Tuning a minibinder against ribosomal protein bS20c

The starting design is a 93-residue minibinder that rests two helices, and the loop between them, against small ribosomal subunit protein bS20c from the PX clade. Nothing here was tested in a lab: the structures and all effects on binding are computed predictions.

Target sequence: MANTKSSKKRIKTNKRNRIQNNSYKSLIKSHEKKHLSLIKSSSEQTSKGDEETSNSQALLRASFSSVVSQIDKAVKKNIIHKNTAIRKKTNLFKKTFPTVN

Starting design: MSEKEKVKYLEKFFIKANMMIGFFEEFKDEDIDKELIKDLIEAIREYMEQLKYSEKILKKLRKDSPNYKKYAKRLKRIKKRMKKLLKELEEMQ

Predicted structure:
Amino acid sequence: MANTKSSKKRIKTNKRNRIQNNSYKSLIKSHEKKHLSLIKSSSEQTSKGDEETSNSQALLRASFSSVVSQIDKAVKKNIIHKNTAIRKKTNLFKKTFPTVN
Amino acid sequence: MSEKEKVKYLEKFFIKANMMIGFFEEFKDEDIDKELIKDLIEAIREYMEQLKYSEKILKKLRKDSPNYKKYAKRLKRIKKRMKKLLKELEEMQ
Repeated sequence: MANTKSSKKRIKTNKRNRIQNNSYKSLIKSHEKKHLSLIKSSSEQTSKGDEETSNSQALLRASFSSVVSQIDKAVKKNIIHKNTAIRKKTNLFKKTFPTVN
Repeated sequence: MSEKEKVKYLEKFFIKANMMIGFFEEFKDEDIDKELIKDLIEAIREYMEQLKYSEKILKKLRKDSPNYKKYAKRLKRIKKRMKKLLKELEEMQ
């Protein structure tokens, strides 16, 4: 059986890393879900007026910045690869700030 | 479109474009795969089309408005930055 200090330390470190990774991934999913709901709500309100549209944009910017921050934290902790993060942020950006024809 | 609506549209575009440029400029020095580069280029091109529409909106703004000169300068700067970013990403393909 693995009963060396090195083997026991590796097993404990791997469990802590797995728990931390899942926590960061869950946080990202939670922030993304909240943000996508805000996009949907904001879209339904765009017909109401200029002042409500301005407030919705401020809320969208703040929410977007919060999701980006969580994704960046996960990159710093090596939870997700930077290319995965860039892809997530790019897709989120396109949904948050769609082009107008 | 009212003068107020034109101003609001342009201000929204400035915020989105500056955020997009800032995000994508961070990525150009990274070792990113070719499919992701292709996605970034497509996104920038979509914003270049919105810039063209924003230039049309600017032309409909009152020429004696202080906003006209200010927004013309901002659009020119954004256009230059987008073209540079697009060129740099295309060279990475």

The binder's first helix lays Met19, Met20 and Phe23 across an aromatic patch made of the target's Phe64, Phe93 and Phe97. In the binder's loop, Glu30 and Asp33 form salt bridges with target Lys82 and Arg87. The second helix runs from Leu36, beside target Ile86, to Tyr47 and Gln50, near the target's tail. Each round makes substitutions in the working design, meaning the best binder so far, and is judged against it.

Round 1 tries Leu36→Met, which ranks far worse. Leucine sits against target Ile86 and Arg87, and its branched shape may fit there better than a flexible methionine. The variant cannot be placed reliably on the target, so its contacts are unknown.

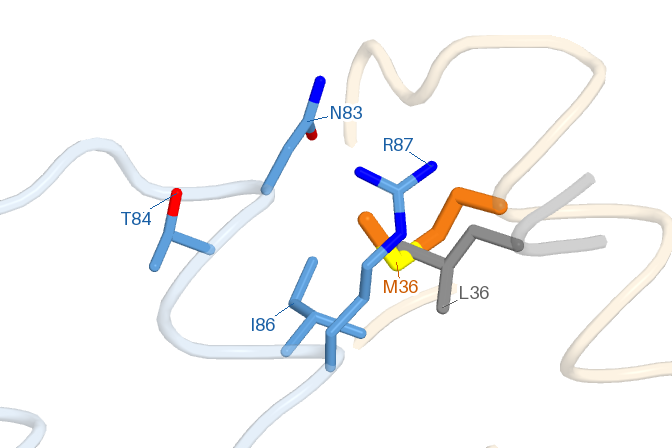
Leu36→Met near target Ile86 and Arg87, with the old side chain gray, the new one orange and target residues blue. Throughout, dashed lines are the polar contacts of just the one model drawn; a bond that most other predictions lack is treated as absent in the text.

Round 2, Lys8→Met + Met19→Phe, ranks about the same. Position 8 loses a hydrogen bond to the backbone of target Asp50, while position 19 trades target Arg61 and Phe97 for Lys89, keeping Phe64 and Phe93. The rearrangement seems tolerated, but the starting design stays.

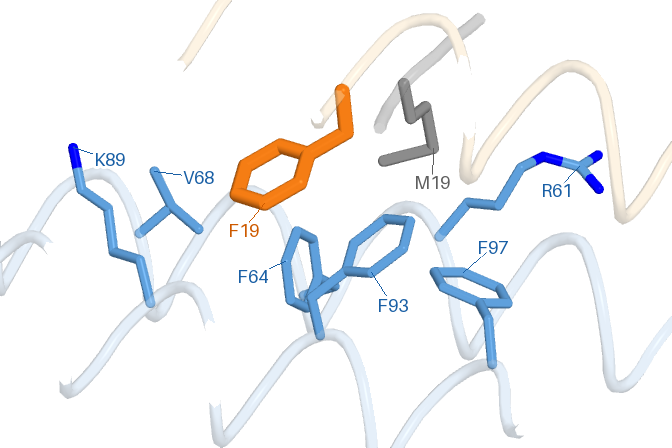
Met19→Phe among target Arg61, Phe64, Lys89, Phe93 and Phe97.

In round 3, Ile15→Leu + Glu30→Trp + Tyr47→Leu ranks worse. Tryptophan cannot keep the salt bridge to target Lys82, and leucine lacks the hydroxyl that tyrosine can offer the backbone of target Phe97. Either loss could matter, though there is no dependable structure to check.

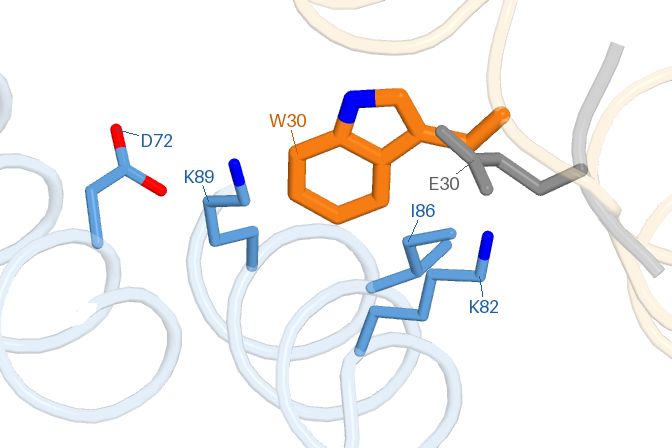
Glu30→Trp near target Asp72, Lys82, Ile86 and Lys89.

Round 4 brings Phe23→Tyr + Tyr47→Asp and a worse ranking. Both original rings touch target Phe93, so making this oily region more polar is a plausible cost. How the variant would sit is uncertain.

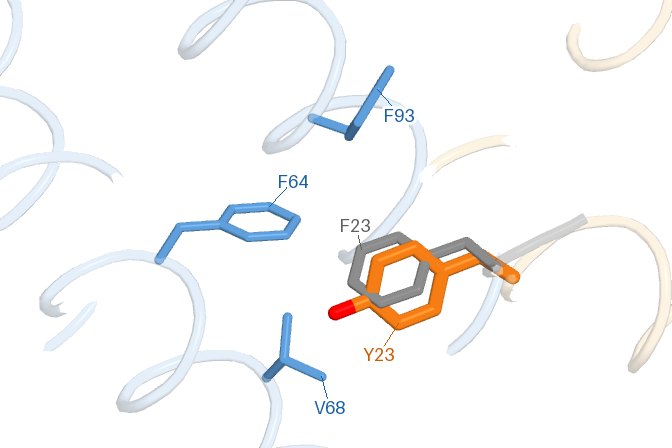
Phe23→Tyr beside target Phe64, Val68 and Phe93.

Lys16→Arg, in round 5, leaves the ranking essentially unchanged and is not kept. Arginine does what lysine did, leaning on target Phe97 and hydrogen bonding to the backbone of Pro98. A new salt bridge from binder Lys12 to target Glu52 brings no evident benefit.

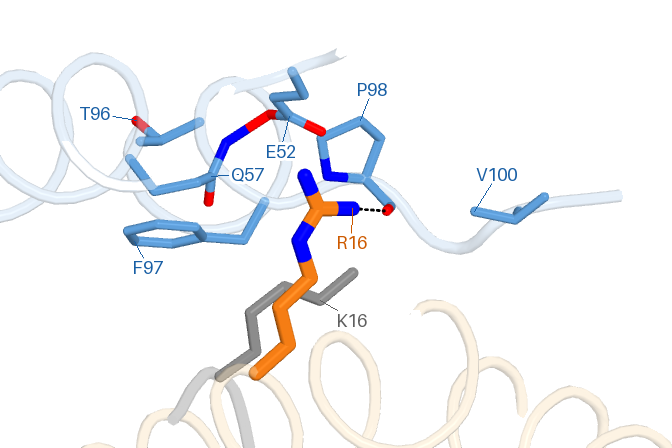
Lys16→Arg with target Glu52, Phe97 and Pro98.

Round 6 tries Glu35→Asp + Ala43→Ile, and the result ranks far better. Glu35 had no steady partner, whereas the shorter aspartate forms a salt bridge with target Arg87. Alanine hardly reached target Lys94, but isoleucine rests against it, a reminder that lysine's long carbon chain can serve as a hydrophobic surface. The binder's loop also gains contacts with target Asn83 and Ile86. Either substitution could drive the gain, and both enter the working design.

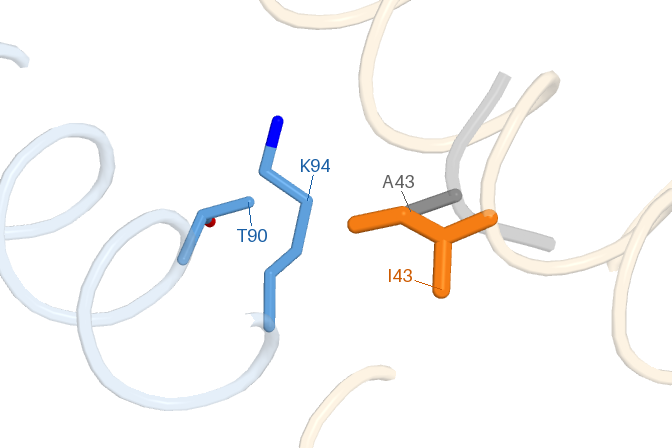
Ala43→Ile beside target Thr90 and Lys94.

In round 7, Asp35→Trp + Tyr47→Leu + Gln50→Phe ranks far worse. The set removes the acid paired with target Arg87 and the tyrosine bonded to target Phe97, and adds two bulky rings. No trustworthy placement emerges to show which change hurts.

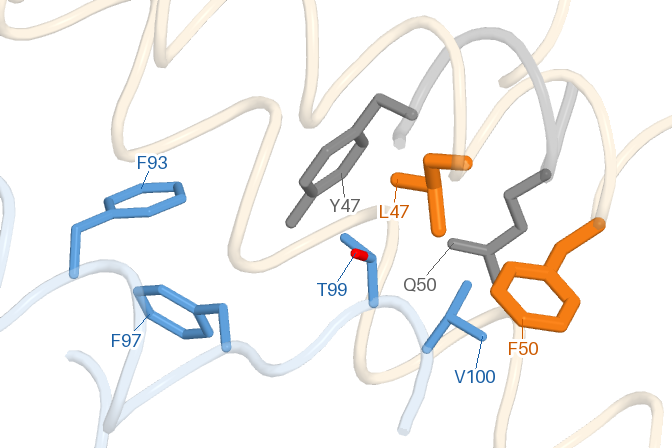
Gln50→Phe + Tyr47→Leu near target Phe93, Phe97, Thr99 and Val100.

Round 8, Lys16→His + Asp35→Glu + Glu46→Asn, comes out about level and is not adopted. Histidine keeps the hydrogen bond to target Pro98, position 46 eases away from target Thr99, and position 35 loses its salt bridge. That bridge may therefore be dispensable, although a new bond from binder Gln50 to the backbone of target Val100 could be compensating.

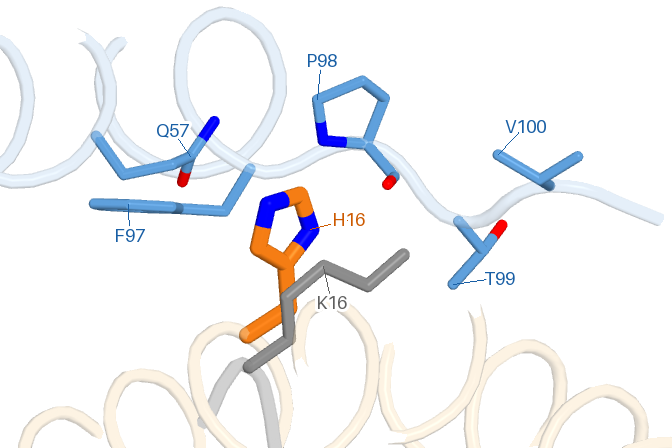
Lys16→His with target Gln57, Phe97 and Pro98.

With Asp33→His + Gln50→Asn, round 9 ranks worse. Histidine preserves the contacts with target Asn83 but gives up the salt bridge to Arg87. Asparagine gains a hydrogen bond to the backbone of target Val100, which makes the lost negative charge the likelier cause.

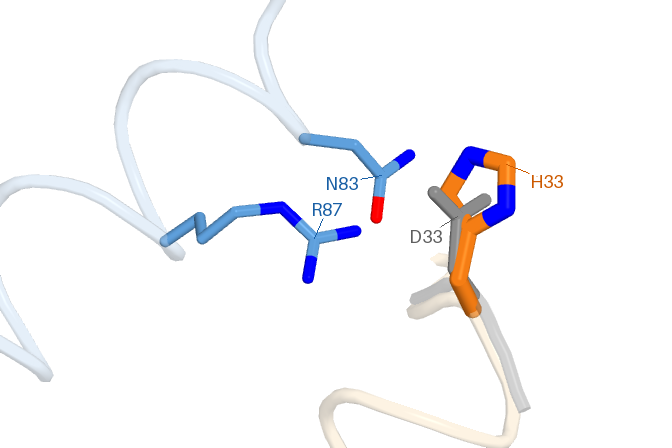
Asp33→His beside target Asn83 and Arg87.

Round 10 makes one substitution, Ile15→Phe, and ranks better. Isoleucine touched only target Arg61, while the larger ring also reaches Gln57 and Phe97. It probably helps by covering more of the edge of the aromatic patch. Phe15 joins the working design.

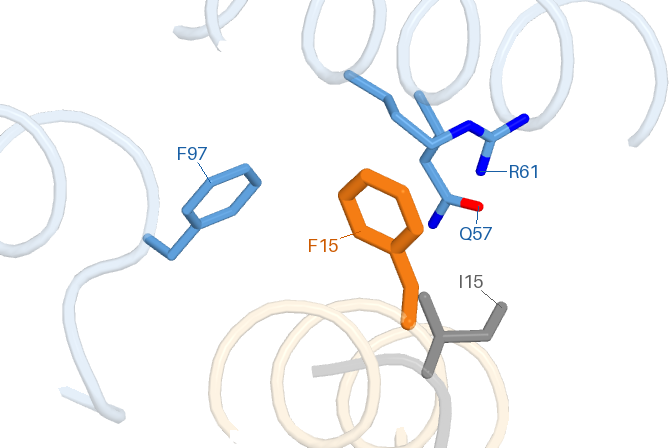
Ile15→Phe among target Gln57, Arg61 and Phe97.

In round 11, Lys16→Arg + Met20→Leu + Gln50→Glu ranks better, and all three are carried forward. Arginine retains target Phe97 and Pro98, and leucine retains target Phe93. The visible change is at position 50, where glutamine only grazed target Thr99 and Val100, but glutamate lies against both and hydrogen bonds to the Val100 backbone. Since arginine alone was neutral earlier, the other two are likelier contributors, though neither is tested separately.

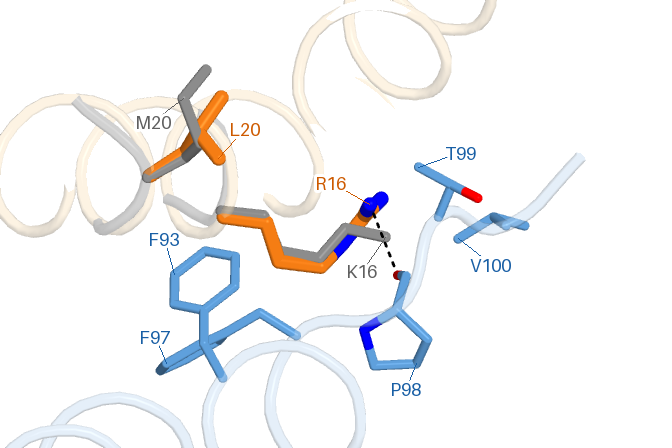
Lys16→Arg + Met20→Leu near target Phe93, Phe97 and Pro98.

Met19→Trp + Phe23→Trp ranks far worse in round 12. Position 19 moves from target Arg61 and Phe97 to Phe64, Val68 and Phe93, while position 23 leaves the aromatic patch and touches only target Ile86 and Lys89. Binder Phe15, Arg16 and Leu40 each lose an interaction too. Together, the tryptophans seem bulky enough to shift the whole binder.

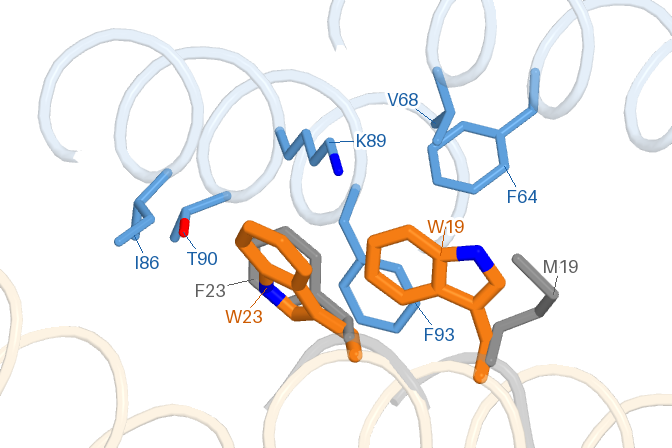
Met19→Trp + Phe23→Trp near target Phe64, Ile86, Lys89 and Phe93, with the old binder overlaid on the new pose.

Round 13 combines Met19→Thr + Ile32→Val + Leu40→Phe and ranks worse. The short threonine keeps target Phe97 but loses Arg61. Valine stays as peripheral as isoleucine was, and phenylalanine adds target Ile86 to the existing contact with Thr90. Lost reach at 19 or crowding at 40 might be responsible.

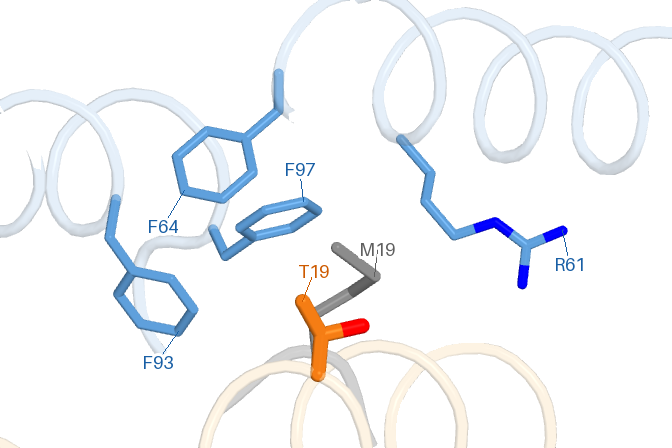
Met19→Thr among target Arg61, Phe64, Phe93 and Phe97.

The ranking holds steady for Glu30→Asp in round 14. Both acids touch target Ile86 and form a salt bridge with Lys82, suggesting that side-chain length matters little here. The working design keeps glutamate.

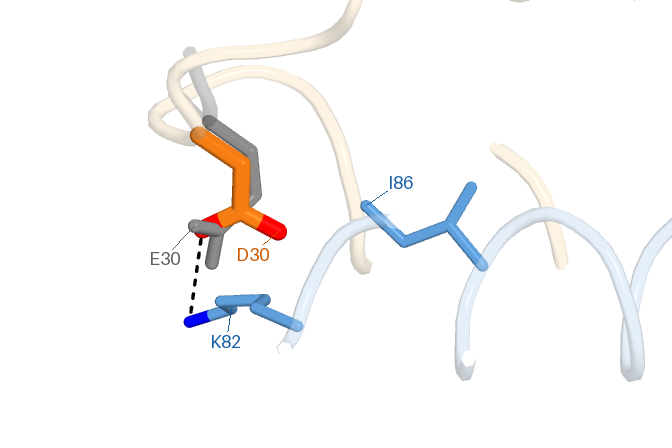
Glu30→Asp beside target Lys82 and Ile86.

Round 15, Phe23→Tyr + Asp33→Asn + Glu50→Lys, ranks far worse. Tyrosine keeps the old ring's neighbors and adds hydrogen bonds to target Lys89 and Thr90, and lysine maintains the contacts with the tail. Asparagine, however, loses the salt bridge to target Arg87, and the backbone bonds from binder positions 31 and 33 to target Asn83 disappear. A loosened loop may outweigh the new bonds, though burying a hydroxyl or reversing the charge at 50 could also cost something.

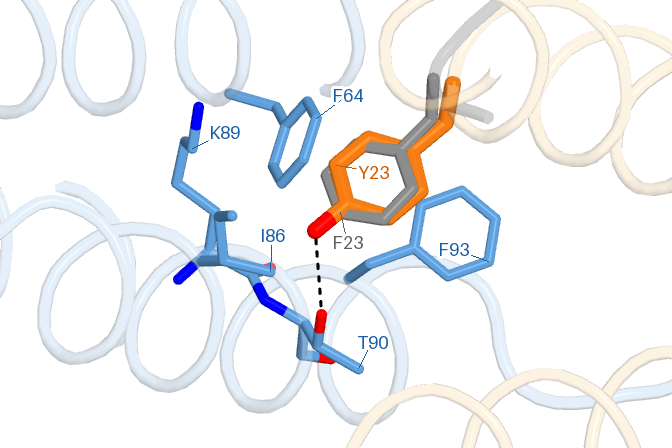
Phe23→Tyr among target Phe64, Lys89, Thr90 and Phe93.

Tyr9→Phe makes no real difference in round 16 and is set aside. Contact with target Val100 becomes marginal, so this spot seems to contribute little.

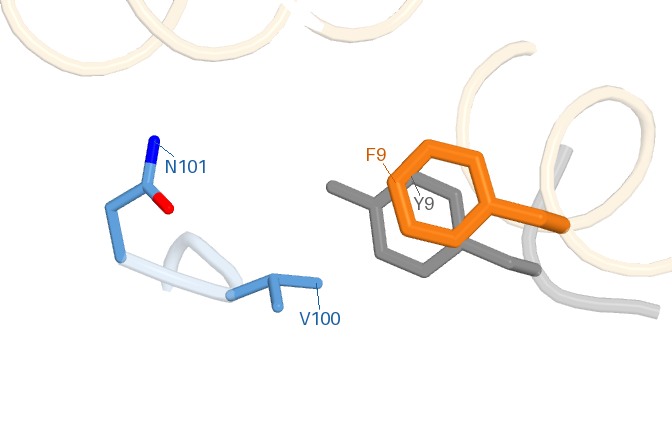
Tyr9→Phe near target Val100 and Asn101.

Round 17 tries Tyr53→His, which ranks about the same and is not kept. Tyrosine only brushed target Asn101 and histidine has no lasting contact, so there was probably little to lose.

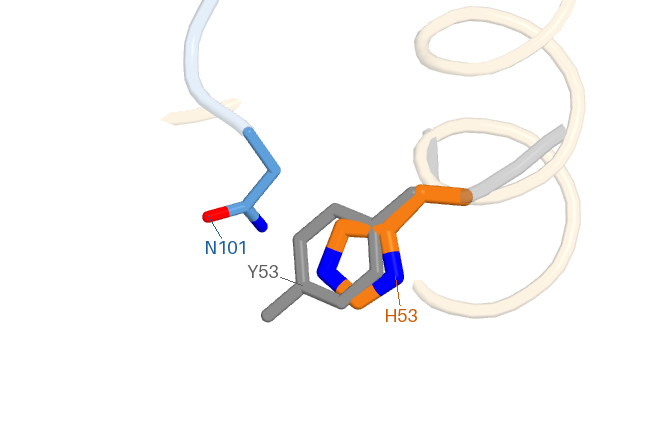
Tyr53→His near target Asn101.

The best design overall is the working design from round 11, carrying Ile15→Phe + Lys16→Arg + Met20→Leu + Glu35→Asp + Ala43→Ile + Gln50→Glu. It ranks far better than the start, and its interface is predicted with confidence.

Final design: MSEKEKVKYLEKFFFRANMLIGFFEEFKDEDIDKDLIKDLIEIIREYMEELKYSEKILKKLRKDSPNYKKYAKRLKRIKKRMKKLLKELEEMQ

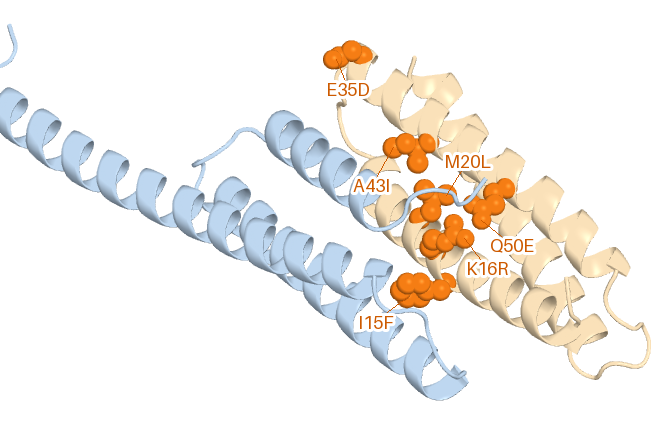
The final complex, with the target pale blue, the binder pale orange and side chains that differ from the start as orange spheres.

Against this target, the predictions favor a hydrophobic face with carefully sized side chains. On the binder's first helix, that means phenylalanine at 15 and 23, with Met19 and Leu20, covering the target's aromatic patch. On the second, it means branched Leu36, Leu40 and Ile43 along target Ile86, Thr90 and Lys94.

Around that face, they favor acids at binder positions 30 and 33 opposite target Lys82 and Arg87, with Asp35 as possible support and the loop backbone bonded to target Asn83. The backbone of the target's tail takes hydrogen bonds from binder Arg16, Tyr47 and Glu50. Position 16 tolerates several donors, and binder positions 9 and 53 appear to matter little.

The predictions argue most directly against methionine at 36. They also disfavor paired tryptophans at 19 and 23, and every variant that replaces binder Phe23, Asp33 or Tyr47, although those substitutions always come with others. Extra bulk looks useful where it reaches uncovered target surface while leaving the existing contacts in place.